Reshaping a minibinder for an archaeal ArsR regulator

The starting design is a 63-residue minibinder that lays two helices against an ArsR family transcriptional regulator from Candidatus Woesearchaeota.

Target sequence: MPFMTNTLIEETVKIAKMLGDSNRLKIIELLSKTSLCVHAIVRNLNISQPAVSKHLKLLVDAGILNSEKKGMHVHYTFVKDTFEKHRINLEKIIKK

Starting binder: MSKKEVRKAIRALKKLNKFFNRILAMAEGPDDEEEYKEIIEENKELIKELEELLEEMEEEEES

Co-folded model of the target and the binder:
């Protein structure tokens, strides 16, 4: 129990920290409307493609985005369910 | 669960809701708006439960 509780809280904190960067916020805001490939994201942010790719990797690793190869391109999608999953898991720990 | 962990969870959930409110302020499509509102409200309920738990833990310490 203590190990699960601590890990989940730290995962929730990590997810919240991901939202502390203005470029990552803009990426998520774009993807909240539709899935996009990396080039479409870059055109909307006015930062370098390597910087965008680094942010995308961080967001995928955190479970905030999903990536999928669609034809010749990789497309990114915002995963709202990640936040509900963490909420539900916290509720189980509290109400146990 | 320690009081420190409860405080961390409250702060994280409040930060997440701040972000979701920002999406609502910028999101102009009706399809997603209700989903974000529901997430925000569910997080608010969890924050309330955590704040009540923290209060109980502080009261038990004093008694």
């Amino acid at each position: 129990m203590p190990f699960m509780t601590n890990t989940l809280i730290e995962e929730t904190v990590k997810i919240a920290k991901m939202l502390g960067d203005s470029n990552r916020l803009k990426i998520i805001e774009l993807l909240s409307k539709t899935s996009l490939c990396v080039h479409a994201i870059v055109r909307n942010l006015n930062i370098s493609q390597p910087a965008v790719s680094k942010h995308l990797k961080l967001l995928v690793d955190a479970g905030i985005l999903n990536s999928e190869k669609k034809g010749m391109h990789v497309h990114y999608t915002f995963v709202k369910d990640t936040f509900e999953k963490h909420r539900i898991n916290l509720e189980k720990i509290i109400k146990k | 669960m320690s009081k420190k962990e409860v405080r961390k969870a409250i702060r994280a959930l409040k930060k997440l809701n701040k972000f979701f409110n920002r999406i609502l302020a910028m999101a102009e499509g009706p399809d997603d708006e209700e989903e974000y509102k529901e997430i925000i409200e569910e997080n608010k309920e969890l924050i309330k439960e955590l704040e009540e738990l923290l209060e109980e833990m502080e009261e038990e310490e004093e008694s």

The binder's first helix sets Leu16, Phe19 and Phe20 against a hydrophobic surface that includes target Leu19, Ile28 and Phe83. Its second runs along the target from Lys80 to Ile94. Every structure and binding outcome here comes from computational prediction, with nothing measured. Each design modifies the current lead, initially this starting binder, and is compared with it.

Binder Glu5 rests against target Ile9. Is p.Glu5Gln tolerated without loss of affinity? Yes, predicted affinity is about the same, and the lead stands. Gln5 keeps that contact and hydrogen-bonds to target Asn6, while binder Ile39 loses target Glu84. The charge here seems dispensable.

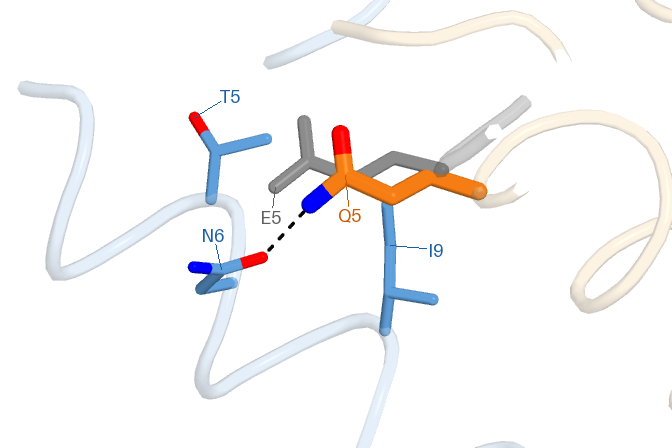
p.Glu5Gln near target Asn6 and Ile9, with the old side chain gray, the new one orange and target residues blue. In every panel, a dashed line is a polar contact in that particular model; some don't hold up in repeat predictions, and the text doesn't count them.

Would p.Phe19Val, p.Phe20Leu, p.Ile23Leu and p.Glu42Gln together improve, impair or maintain binding? The original residues touch, respectively, target Leu19, Leu25 and Ile28; Phe83; Ser32; and Arg87, through a salt bridge. Predicted binding is impaired, and no reliable pose emerges. Shrinking neighboring aromatics may leave hydrophobic space unfilled, though no single substitution can be blamed.

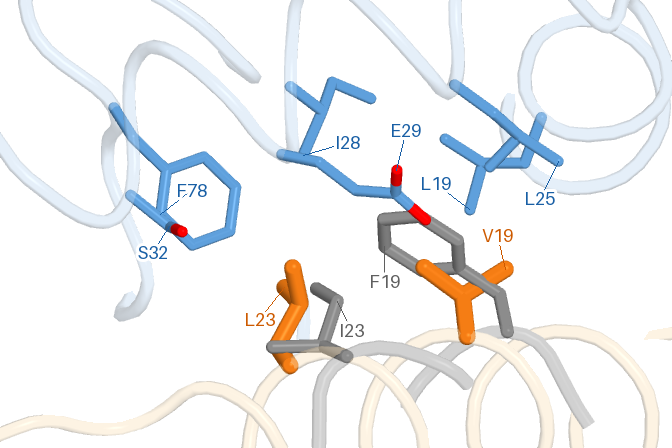
p.Phe19Val and p.Ile23Leu with target Leu19, Ile28, Ser32 and Phe78.

How do p.Glu5Leu, beside target Ile9, and p.Phe19Tyr, amid target Leu19, Leu25 and Ile28, alter recognition? Modelled recognition worsens sharply, leaving the binder's placement uncertain. Burying a tyrosine hydroxyl among hydrocarbon side chains could be costly, but Leu5 may contribute too.

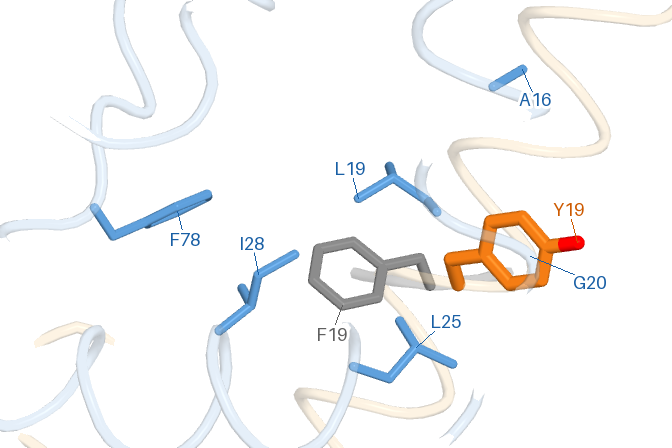
p.Phe19Tyr with target Leu19, Leu25 and Ile28.

What happens to binding with p.Met1His, p.Phe19Trp, p.Phe20Ile and p.Leu46Phe? Binder Met1 touches target Thr5 and Ile9, the phenylalanines cover the patch around target Ile28 and Phe83, and Leu46 meets target Arg87, Leu90, Glu91 and Ile94. Predicted binding falls steeply, with no trustworthy pose. Reshaping so many packed side chains probably spoils the fit.

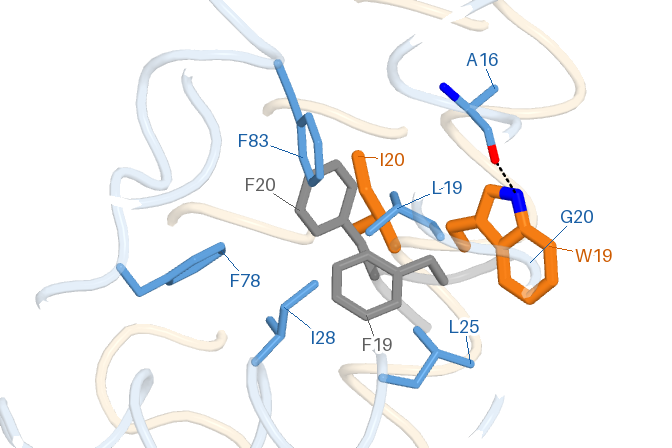
p.Phe19Trp and p.Phe20Ile with target Leu19, Ile28, Phe78 and Phe83.

Binder Leu16 sits against target Ala16, Leu19 and Phe83. Does p.Leu16Phe make the binder stick better? Yes, predicted binding improves greatly, and this becomes the current lead. The ring keeps target Ala16 and Phe83, gives up Leu19 and reaches Thr12 and Ile15, while binder Phe20 gains target Phe78. The broader side chain likely fills a hollow that leucine leaves partly empty.

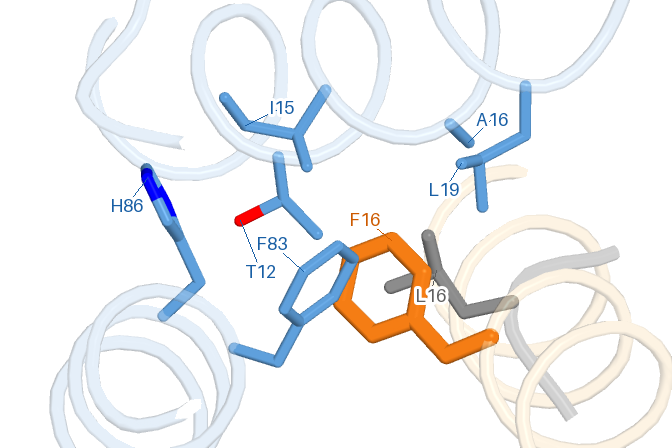
p.Leu16Phe with target Thr12, Ile15, Ala16 and Phe83.

Is p.Phe16Tyr tolerated in that site, between target Thr12, Ile15, Ala16 and Phe83? No, predicted affinity drops, so Phe16 stays. Tyrosine keeps those neighbors and hydrogen-bonds to the backbone of target Thr12, but binder Met1 and Ala9 lose target Ile93 and Leu90, respectively. The bond may not repay the cost of stripping water from the hydroxyl.

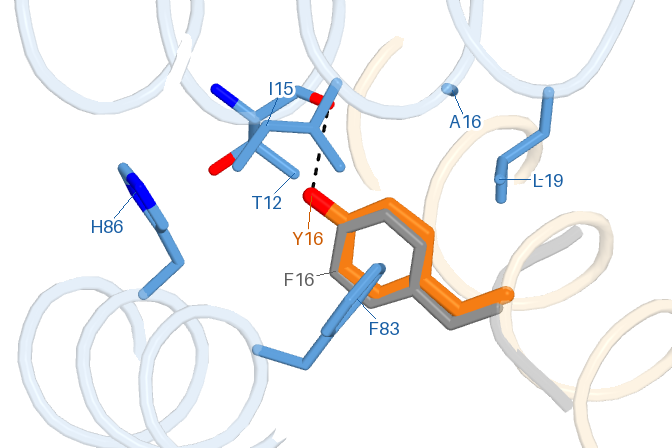
p.Phe16Tyr with target Thr12, Ile15, Ala16 and Phe83.

Binder Phe19 contacts target Leu19, Leu25 and Ile28, while Asn43 only grazes target Arg87. Do p.Phe19Leu and p.Asn43Thr improve, impair or maintain binding? They likely maintain it, and the lead is unchanged. The leucine trades target Leu25 for Phe83, and Thr43 remains marginal. Position 19 apparently can do without an aromatic ring.

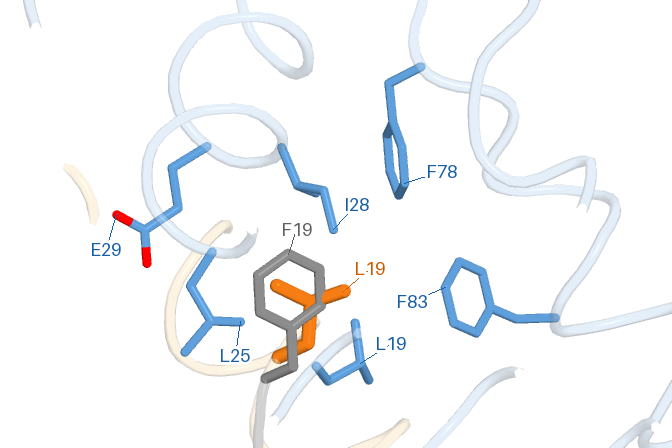
p.Phe19Leu with target Leu19, Leu25, Ile28 and Phe83.

How is recognition affected by p.Met1Phe and p.Leu46Lys? Binder Met1 now touches target Ile9 and Ile93, and Leu46 lies against target Arg87, Leu90, Glu91 and Ile94. Predicted recognition worsens. Phe1 swaps target Ile9 for Thr5, and Lys46 forms a salt bridge with target Glu91 but loses Leu90. An exposed ion pair may be poor compensation for hydrophobic packing, although either substitution could be responsible.

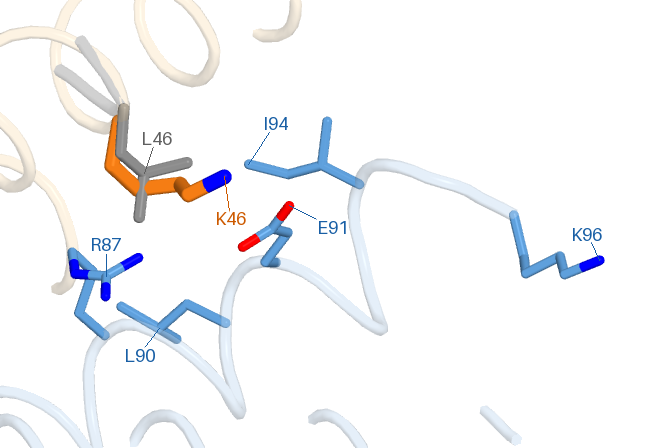
p.Leu46Lys with target Arg87, Leu90, Glu91 and Ile94.

Binder Lys8 pairs with target Glu10 and touches Val13, while binder Phe20 leans on target Phe78 and Phe83. What becomes of binding with p.Lys8Arg and p.Phe20Ser? It is predicted to fall heavily, without a dependable pose. Arginine preserves the charge, so suspicion falls on the small, polar serine replacing a ring.

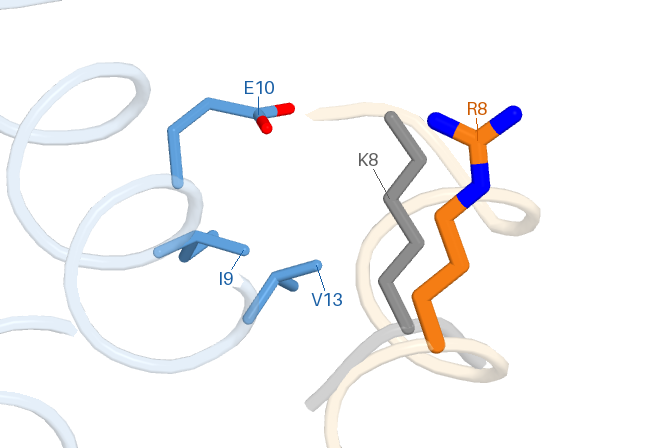
p.Lys8Arg, laid onto the earlier design's pose, with target Ile9, Glu10 and Val13.

Do p.Pro30Asn, p.Glu35Gln, p.Tyr36Asp and p.Glu49Phe give a tighter binder? Binder Pro30 skims target Ser32, Glu35 pairs with target Lys80, Tyr36 touches target Phe78 and Lys80, and Glu49 has no stable partner. No, predicted binding is much weaker. The binder sits differently, with none of the new residues in steady contact. Losing the grip around target Lys80 may explain the move.

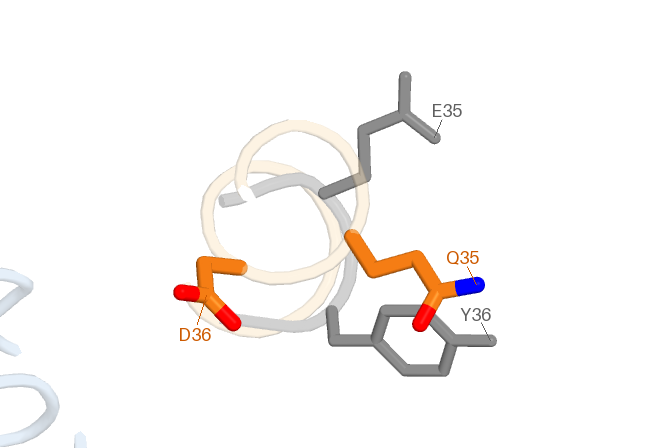
p.Tyr36Asp and p.Glu35Gln, with the old binder laid onto the new pose and no target residue close enough to draw.

Can p.Phe20Met, replacing the ring against target Phe78 and Phe83, preserve affinity? No, predicted affinity plunges, and the model cannot place the binder with confidence. Methionine is hydrophobic too, so this lone substitution suggests the site needs a flat, rigid aromatic.

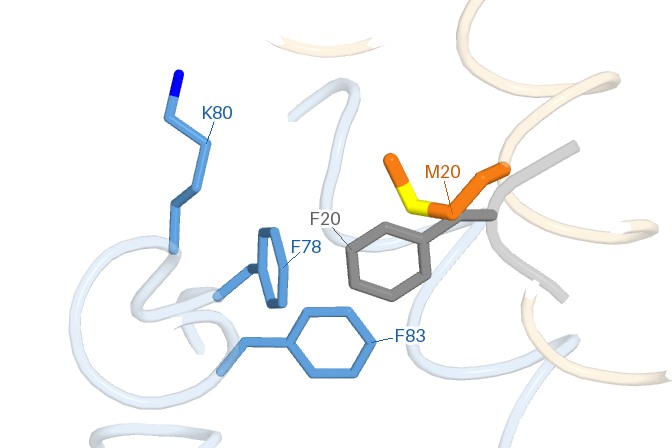
p.Phe20Met with target Phe78, Lys80 and Phe83.

Binder Glu49 makes no lasting target contact in the current lead. Would p.Glu49Leu help, hurt or maintain binding? Predicted binding holds about level, and the substitution is not kept. Leucine finds no steady partner either, so the added hydrophobic surface presumably goes unused.

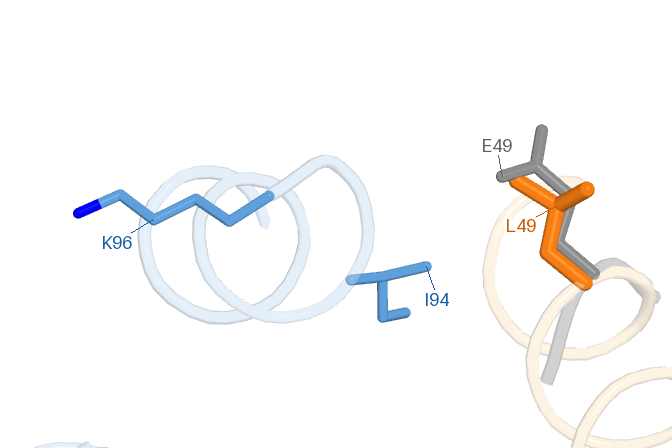
p.Glu49Leu with target Ile94 and Lys96.

How does p.Leu46Trp, at the spot bordered by target Arg87, Leu90, Glu91 and Ile94, change recognition? Computed recognition deteriorates badly, and no convincing pose remains. The bulky indole probably cannot fit where leucine nestles against the target helix.

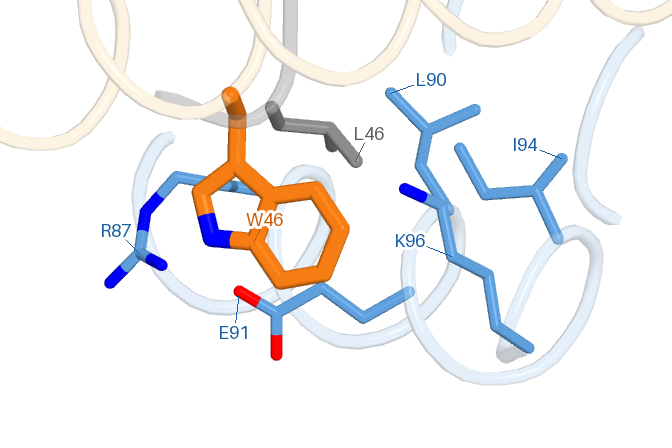
p.Leu46Trp with target Arg87, Leu90, Glu91 and Ile94.

What follows from combining p.Glu5Ile, p.Ala12Val, p.Leu13Arg and p.Arg22Gln? The outgoing residues meet target Ile9, Thr12, Leu90 and Glu29, respectively, the last through a salt bridge. Predicted binding drops sharply, and the pose is unresolved. Crowding at position 12, a charge beside target Leu90 and the lost ion pair are all plausible causes.

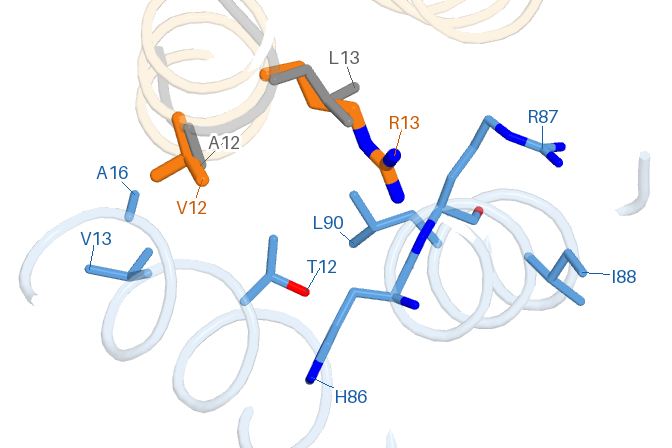
p.Ala12Val and p.Leu13Arg, laid onto the earlier design's pose, with target Thr12, Val13 and Leu90.

Binder Lys8 contacts target Glu10 and Val13, and Ile39 contacts target Lys80 and Glu84. Do p.Lys8Met and p.Ile39Leu strengthen the hold? No, predicted binding stays roughly where it was, as does the lead. Leu39 keeps the same neighbors, and Met8 retains target Val13 without the salt bridge to Glu10, which therefore seems expendable.

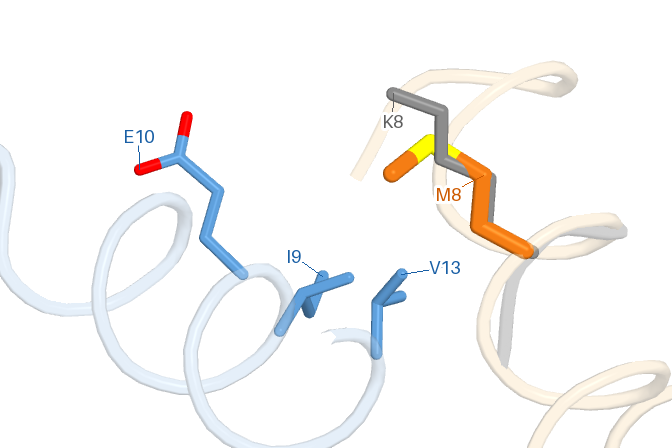
p.Lys8Met with target Ile9, Glu10 and Val13.

Is p.Phe20Ile tolerated beside target Phe78 and Phe83, where the ring now sits? No, much of the predicted affinity is lost. Isoleucine still touches target Phe83 but no longer Phe78, which binder Ile23 picks up. A short, branched side chain seems a poor substitute for a ring between aromatic neighbors.

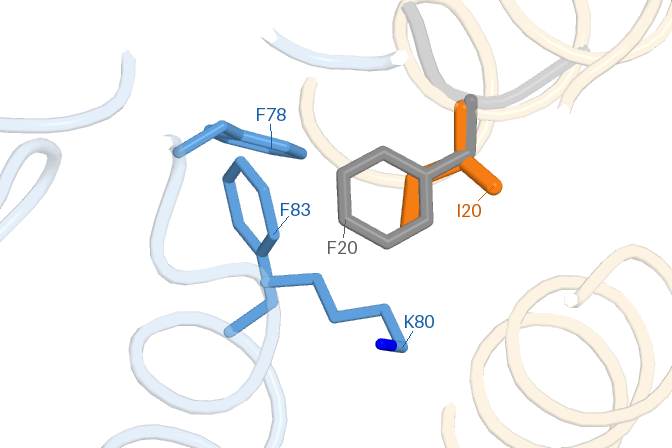
p.Phe20Ile with target Phe78, Lys80 and Phe83.

Will p.Arg22Val, p.Glu35Pro, p.Leu46His and p.Leu50Arg improve, impair or maintain binding? Binder Arg22 and Glu35 pair with target Glu29 and Lys80, while the leucines cover the stretch from target Arg87 to Ile94. The prediction is severe impairment, with no credible pose. The set removes salt bridges, makes hydrophobic contacts polar and puts proline in a helix, any of which could matter.

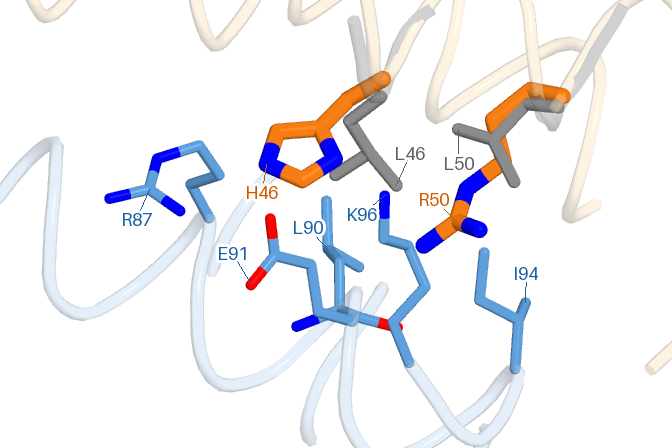
p.Leu46His and p.Leu50Arg, laid onto the earlier design's pose, with target Leu90, Glu91 and Ile94.

Binder Ile23 touches target Ser32, and Glu42 pairs with target Arg87 while lying near the like-charged Glu84. How do p.Ile23Leu and p.Glu42Lys alter recognition? Predicted recognition improves, and both enter the current lead. Leu23 adds target Glu29 and Phe78, and binder Phe19 gains target Phe78 and Phe83. Lys42 escapes the repulsion from target Glu84 but sits near the positive Arg87. Better packing may outweigh that mixed exchange, though the substitutions are not tested separately.

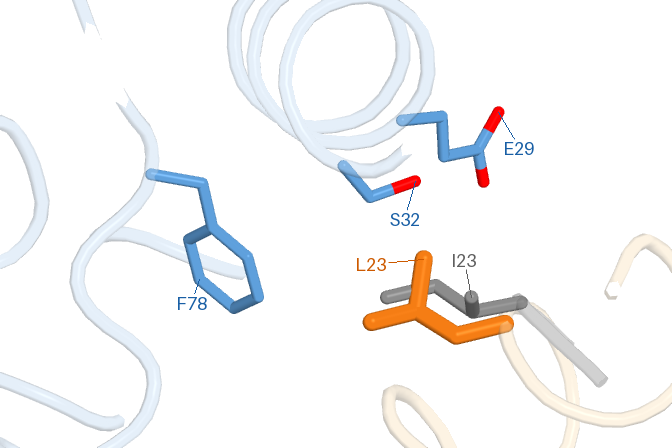
p.Ile23Leu with target Glu29, Ser32 and Phe78.

What happens to binding with p.Phe19Leu, p.Met26Ile, p.Glu45Lys and p.Leu50Phe? Binder Phe19 now touches target Leu19, Leu25, Ile28, Phe78 and Phe83, Met26 meets target Glu29, Glu45 has no steady partner, and Leu50 rests on target Ile94. Predicted binding increases, and all four are kept. Position 19 gives up target Leu25 and Phe78, Ile26 adds target Lys33, Phe50 adds target Leu90, and Lys45 stays unengaged. Since p.Phe19Leu appeared in a neutral design earlier, the wider packing at 26 and 50 is a plausible, unproven source of the gain.

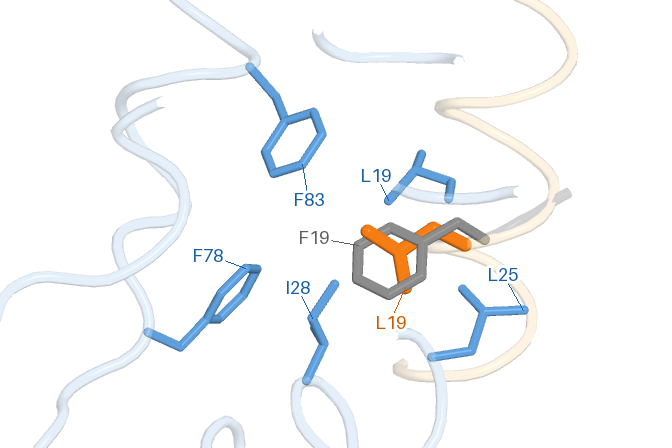
p.Phe19Leu with target Leu19, Leu25, Ile28, Phe78 and Phe83.

That design is the best overall, with a confidently modelled interface and far stronger predicted binding than the start. It carries p.Leu16Phe, p.Phe19Leu, p.Ile23Leu, p.Met26Ile, p.Glu42Lys, p.Glu45Lys and p.Leu50Phe.

Final binder: MSKKEVRKAIRALKKFNKLFNRLLAIAEGPDDEEEYKEIIEKNKKLIKEFEELLEEMEEEEES

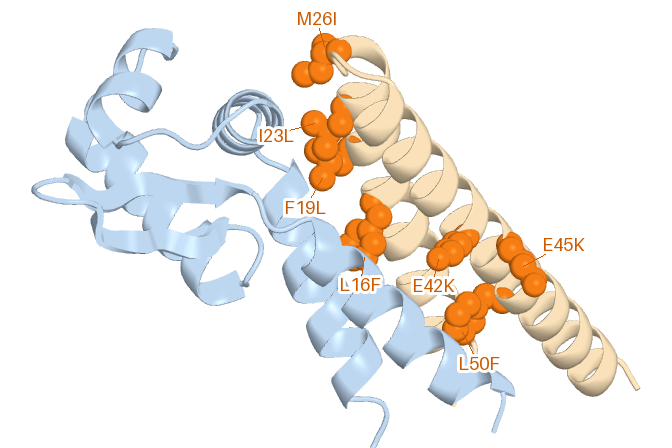
The final complex, with the target pale blue, the binder pale orange and side chains that differ from the start as orange spheres.

For this target, the predictions favor well-fitted hydrophobic side chains, above all phenylalanines at binder positions 16 and 20. Phe16 fills the site by target Thr12, Ile15, Ala16 and Phe83, outperforming leucine and tyrosine. Phe20 meets target Phe78 and Phe83, and every design replacing it fares worse. Position 19 accepts leucine or phenylalanine, and Leu46 suits the surface around target Leu90. Leu23, Ile26 and Phe50 extend the packing, though their support comes only from combined substitutions.

Among the charges, the salt bridges from binder Arg22 to target Glu29 and from binder Glu35 to target Lys80 persist in the best design and seem prudent to keep, while positions 5, 8 and 49 look more forgiving. The predictions discourage a hydroxyl at 16, a non-aromatic residue at 20 and tryptophan at 46, and they give no reason to trade close hydrophobic packing for an extra hydrogen bond or ion pair.